Designing a minibinder for a PEGA domain-containing protein

The target is a PEGA domain-containing protein from Massilia arenosa, or possibly one domain of it.

Target sequence: MSKGSGNAVAKSASKPVAKTGRVSLAVLPWGSVTVDGASKGVTPPLKTLNLAPGRHEIKITNPAYAPYTATVTVDEGKTVTVARNFAAPN

Starting binder, 78 residues: SLRALRRAMLRAMHRFMARPASELTIEDFEDFLREIRRIVRASGGRDPWMREAYADWRERYEIFRRNGGRFPASLPAQ

The site on the target combines an aromatic and proline-rich patch (P29, W30, V42, P44 and P45) with the backbone of V27 and the charged K47. All structures and outcomes here are computed, so a gain or loss in binding is a prediction and has not been measured. Each candidate is made from, and compared with, the best design so far, called the template. Changes are always in the binder.

1. What happens with A21→R, A53→N and W57→V? Loop residue A21 has no steady contact, while in helix 3, A53 grazes target P45 and W57 lies against target W30 and P44. Result: Predicted binding is about the same, and the template stays. R21 hydrogen-bonds to the backbone of target A64, N53 meets target P45, and V57 has no steady partner. The gains may offset the lost tryptophan contacts.

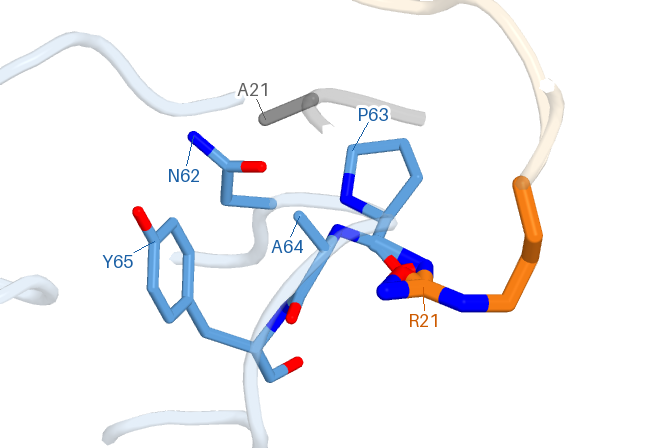
A21→R near target N62, P63, A64 and Y65, with the old binder laid onto the new pose (old side chain gray, new orange, target blue). Each close-up shows one of several predicted models, with close polar atoms joined by dashes; the discussion ignores those that don't recur across predictions.

2. Do P72→K and S74→T matter, at loop positions with no steady target contact? Result: The candidate is predicted to bind about as well, so the template is kept. Its placement on the target is uncertain, leaving no contacts to interpret.

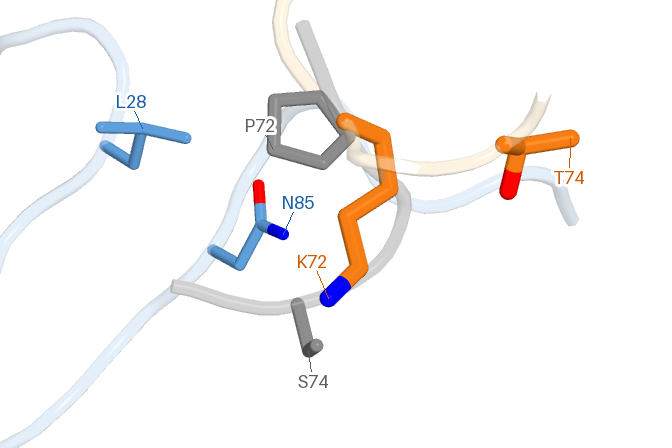
P72→K and S74→T laid onto the earlier pose, near target L28 and N85.

3. What about R19→K and A73→V, both in loops? R19 has no steady partner, and A73 brushes target A88 and P89. Result: Predicted binding hardly moves, and neither change is kept. Both are chemically mild, but the candidate cannot be placed reliably.

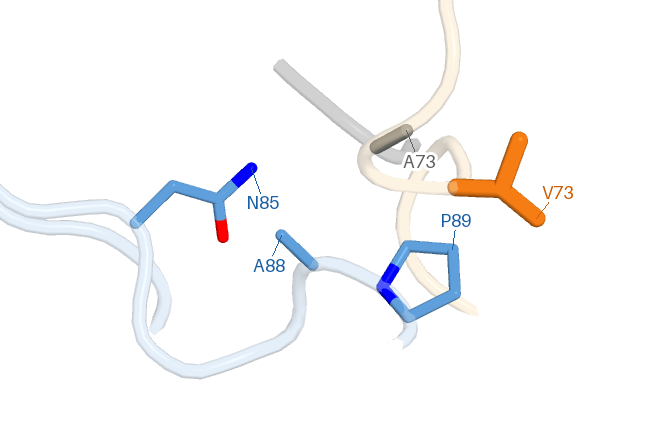
A73→V laid onto the earlier pose, near target N85, A88 and P89.

4. How does the binder respond to F71→Y and L75→F in its last loop? F71 rests on target P29 and W30, and L75 only grazes target N85. Result: It is predicted to bind much as before, and the template stands. An uncertain pose hides what either ring does.

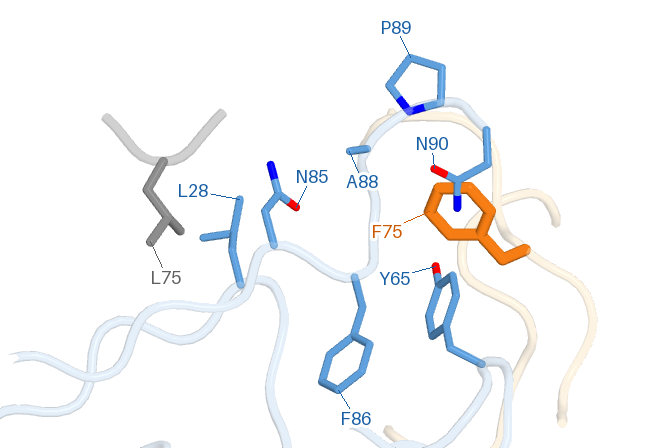
L75→F laid onto the earlier pose, near target L28, Y65, N85, F86, A88, P89 and N90.

5. What follows from F16→Y and F71→A? F16, in helix 1, touches target W30, and F71 covers target P29 and W30. Result: This candidate is predicted to bind worse and is dropped. It has no reliable pose. Removing the F71 ring plausibly costs nonpolar contact, though the new hydroxyl at 16 could also contribute.

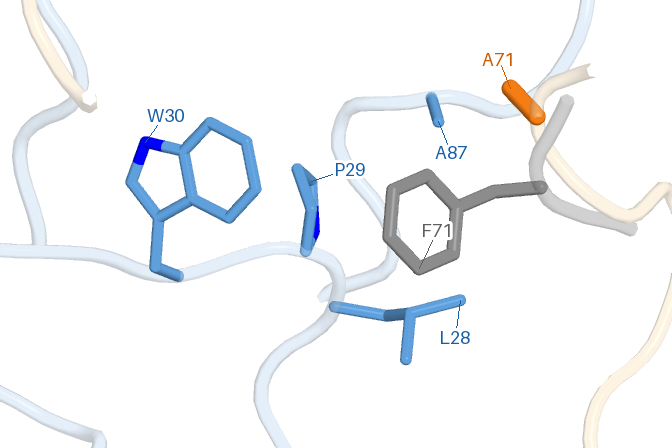
F71→A laid onto the earlier pose, near target L28, P29, W30 and A87.

6. What do R60→W and L75→V do? From helix 3, R60 hydrogen-bonds to the target backbone at V27 and P29 and leans on target P44, while L75 skims target N85. Result: The prediction is essentially unchanged, as is the template. With the pose in doubt, contacts cannot explain why losing the arginine is tolerated.

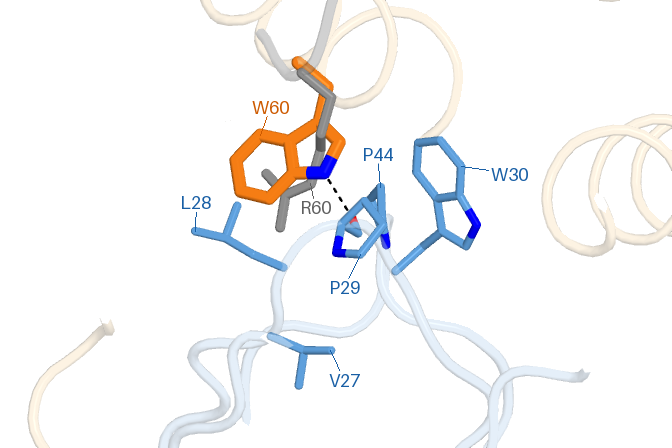
R60→W with target V27, L28, P29, W30 and P44.

7. What if S74→K accompanies L75→F? S74 has no steady contact, and L75 just reaches target N85. Result: The candidate is predicted to bind better and becomes the template. F75 spreads over target A26, L28, A83, R84 and N85, while K74 only brushes target L28 and N85. The broad ring probably covers this surface more fully, but L75→F brings no gain alongside F71→Y in candidate 4, so its partner change seems to matter.

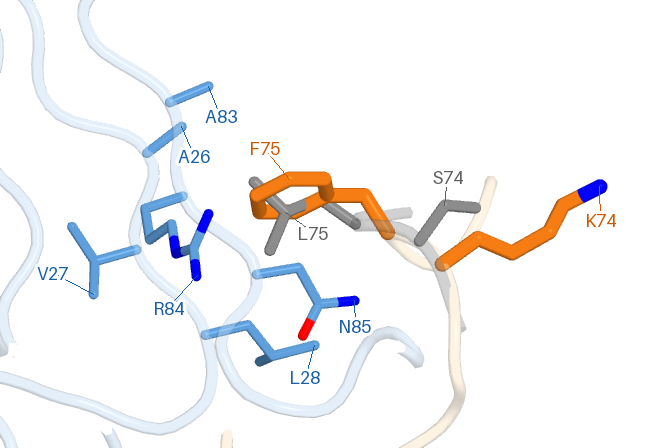
S74→K and L75→F with target A26, V27, L28, A83, R84 and N85.

8. How do D56→A and R60→Y fare in helix 3? D56 touches target P44 and forms a salt bridge with target K47. R60 bonds to the target backbone at V27 and P29 and contacts target L28 and P44. Result: Better binding is predicted, and both changes enter the template. A56 sits against target P45, and Y60 retains the arginine's contacts except the P29 bond. Binder E59 replaces E52 as the partner of target K47, though binder F29 loses target W30. A methyl group and a ring may suit the nonpolar prolines better than charges do.

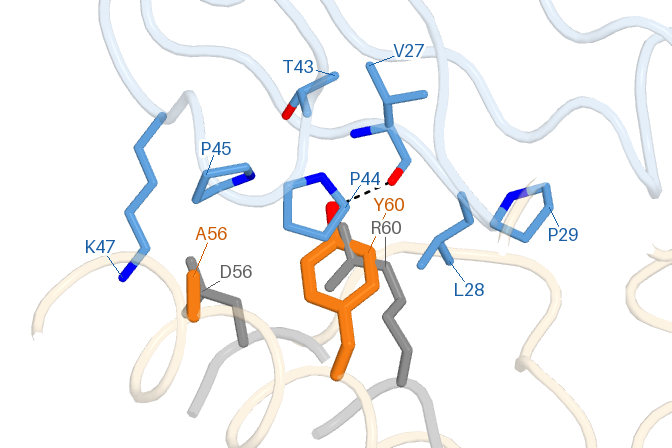
D56→A and R60→Y with target V27, L28, P29, T43, P44, P45 and K47.

9. What comes of R19→M and F75→L? R19 grazes target W30, and F75 now lies over target A26, V27 and L28. Result: The pair is predicted to bind far worse and is discarded. M19 still only grazes, L75 misses target V27, and binder P72 loses target L28. This suggests the ring matters in this template, although the change at 19 may share the blame.

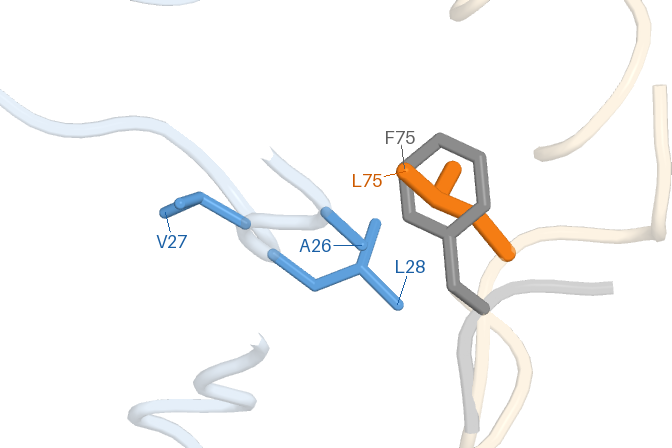
F75→L with target A26, V27 and L28.

10. Where do A56→Y and Y60→M lead? A56 touches target P45, while Y60 bonds to the backbone of target V27 and rests on target L28 and P44. Result: Predicted binding is far worse, with no dependable pose, so the template stays. Tyrosine may crowd position 56, and methionine's side chain cannot donate a hydrogen bond.

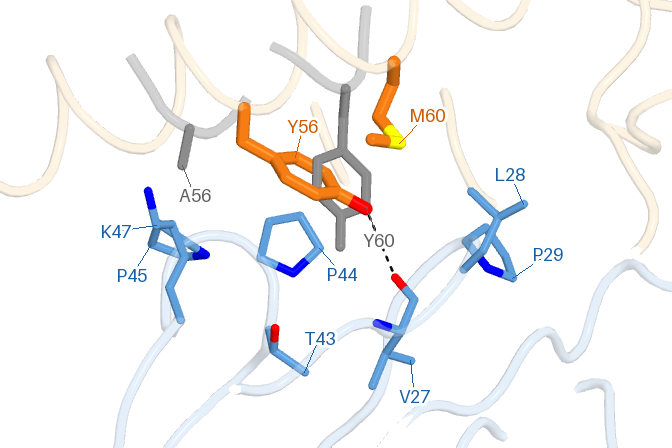
A56→Y and Y60→M with target V27, L28, P29, T43, P44, P45 and K47.

11. What happens when two alanines grow, with A21→V and A53→K? A21 now contacts target P29 and W30, and A53 contacts target P45. Result: The candidate is predicted to bind far worse and is set aside. The binder adopts a different pose, with V21 on target P44 and K53 bonded to the backbone of target P63. A long, charged lysine may not fit against P45, but this pair alone cannot separate the causes.

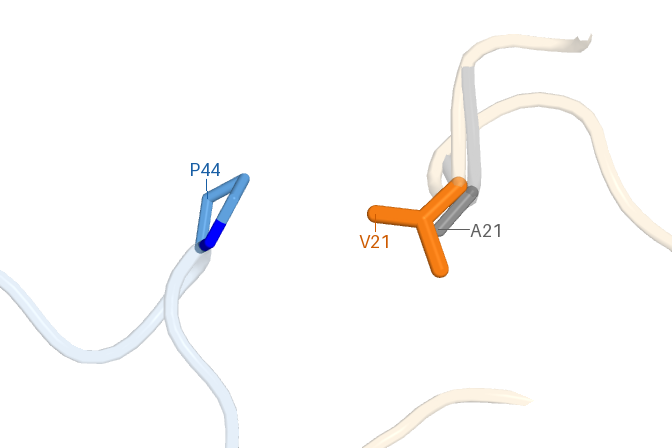
A21→V near target P44, with the old binder laid onto the new pose.

12. What about H14→F and Y60→Q? H14, in helix 1, skims target V42, and Y60 engages target V27, L28 and P44. Result: Predicted binding is about level, and the template is retained. F14 settles against target V42, while Q60 bonds to the target backbone at V27 and P29 and touches P44. Position 60 may manage without a ring when it still supplies hydrogen bonds.

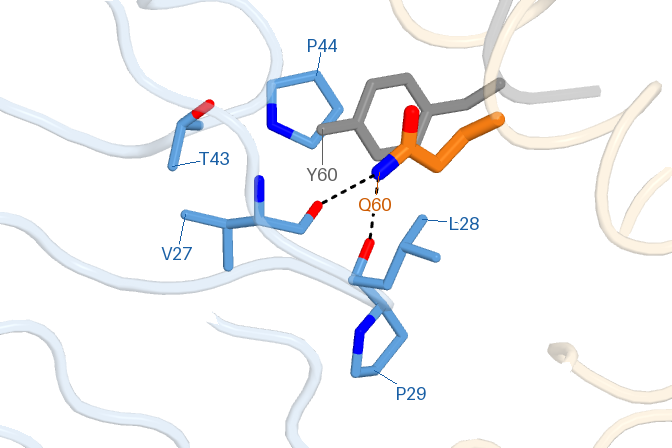
Y60→Q with target V27, L28, P29, T43 and P44.

13. How do M17→F and A56→V compare with the template? M17, in helix 1, lies against target W30 and V42 and makes a backbone hydrogen bond to W30, while A56 meets target P45. Result: Far worse binding is predicted, and neither change survives. No pose is trustworthy, but a rigid ring at 17 or a branched side chain at 56 could disturb a close fit.

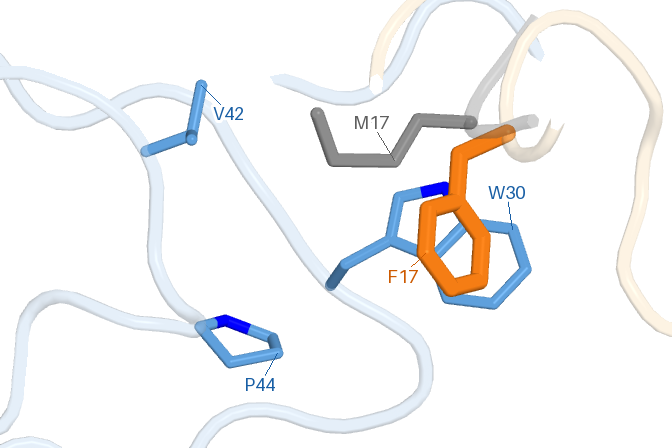
M17→F laid onto the earlier pose, near target W30, V42 and P44.

14. What is the effect of M13→Y, A56→L and P72→L? M13, in helix 1, and A56 both touch target P45. P72 now contacts target L28 and makes a backbone hydrogen bond to target N85. Result: The candidate is predicted to bind far worse, cannot be placed confidently, and is dropped. Every enlargement of A56 so far accompanies a large loss, suggesting limited room, though none is tested alone.

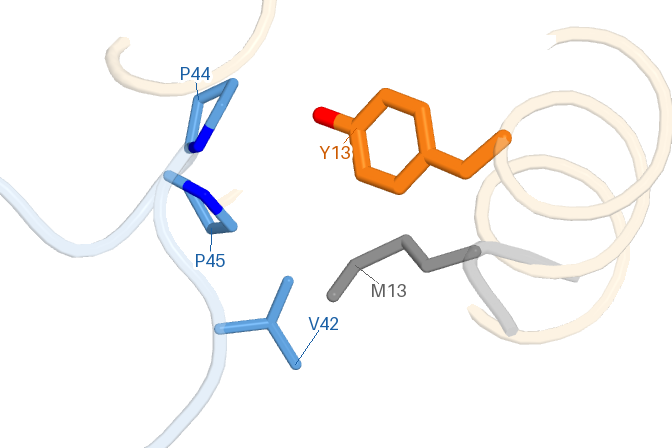
M13→Y with target V42, P44 and P45.

15. And what of M13→V with E59→W? M13 rests on target P45, and E59, in helix 3, forms the salt bridge with target K47. Result: Binding is far worse in the prediction, so the template holds. The pose is unresolved, but tryptophan cannot replace the charge pairing, and valine may be too short to reach the proline.

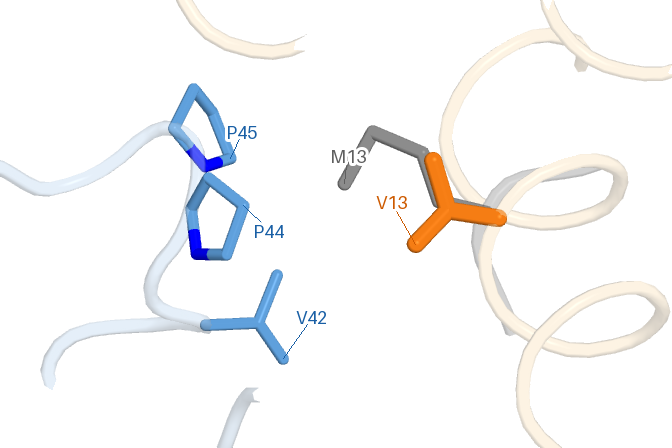
M13→V laid onto the earlier pose, near target V42, P44 and P45.

16. What does A21→V do when paired with H14→A? A21 touches target P29 and W30, and H14 only brushes target V42. Result: This candidate is predicted to bind better and becomes the template. V21 lies against target P29, and A14 has no steady contact. Valine may fit the proline well, though removing the histidine could also help. The loss in candidate 11 now looks more likely to stem from A53→K.

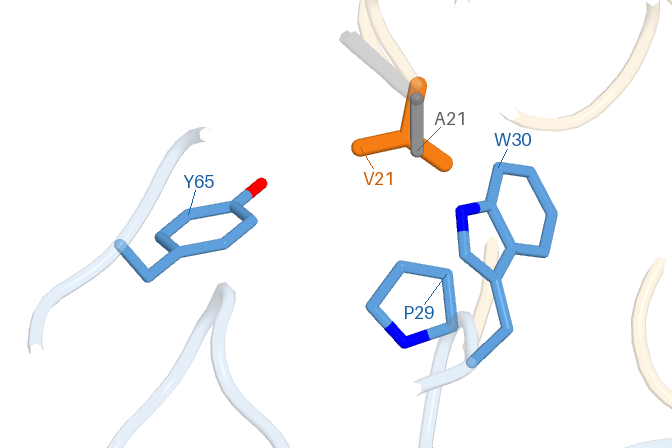
A21→V with target P29, W30 and Y65.

17. What do E23→K in a loop and M50→L and R58→F in helix 3 bring? None of the old residues has a steady target contact. Result: Better binding is predicted, and all three are kept. The new residues make no steady contact either, although binder V21 gains target W30. The contacts do not explain the gain well, and an indirect effect on the binder's shape is possible.

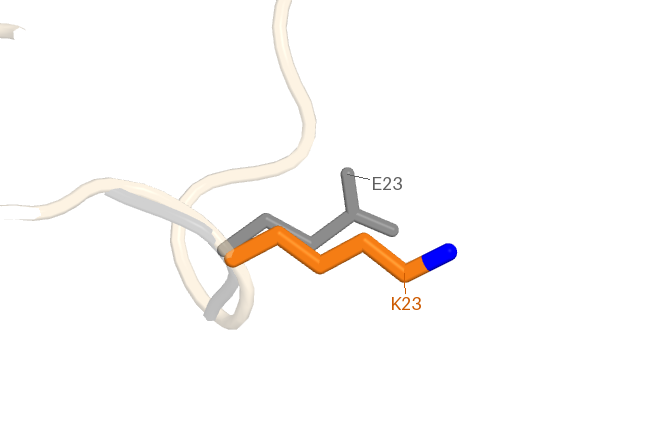
E23→K, with no target residue close enough to be drawn.

Candidate 17 is the best overall and is predicted to bind far better than the start, with a confidently modelled interface. It carries H14→A, A21→V, E23→K, M50→L, D56→A, R58→F, R60→Y, S74→K and L75→F.

Final sequence: SLRALRRAMLRAMARFMARPVSKLTIEDFEDFLREIRRIVRASGGRDPWLREAYAAWFEYYEIFRRNGGRFPAKFPAQ

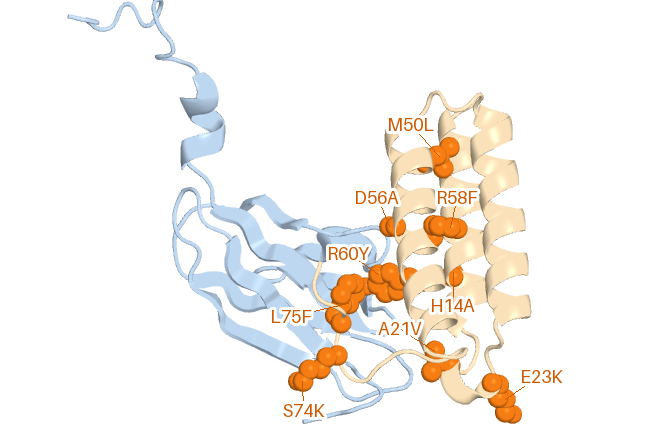
The final complex, with the target pale blue, the binder pale orange and side chains that differ from the start as orange spheres.

What, then, does this target want? The predictions favor nonpolar cover for target P29 and W30, supplied by binder F16, M17, V21, W57 and F71. Around target P45, they favor binder M13 and W49 with small alanines at 53 and 56. In the last loop, they favor a phenylalanine at 75 over target A26 and L28, while binder P72 and A73 make backbone hydrogen bonds to target N85.

The favored polar side chains are a hydrogen-bond donor at 60, such as tyrosine or perhaps glutamine, for the backbone of target V27, and a glutamate at 59 for target K47. The predictions argue against enlarging A56, placing lysine at 53, removing the rings at 71 or 75, and replacing M13, M17 or E59. Each warning is an inference, since every candidate carries more than one change.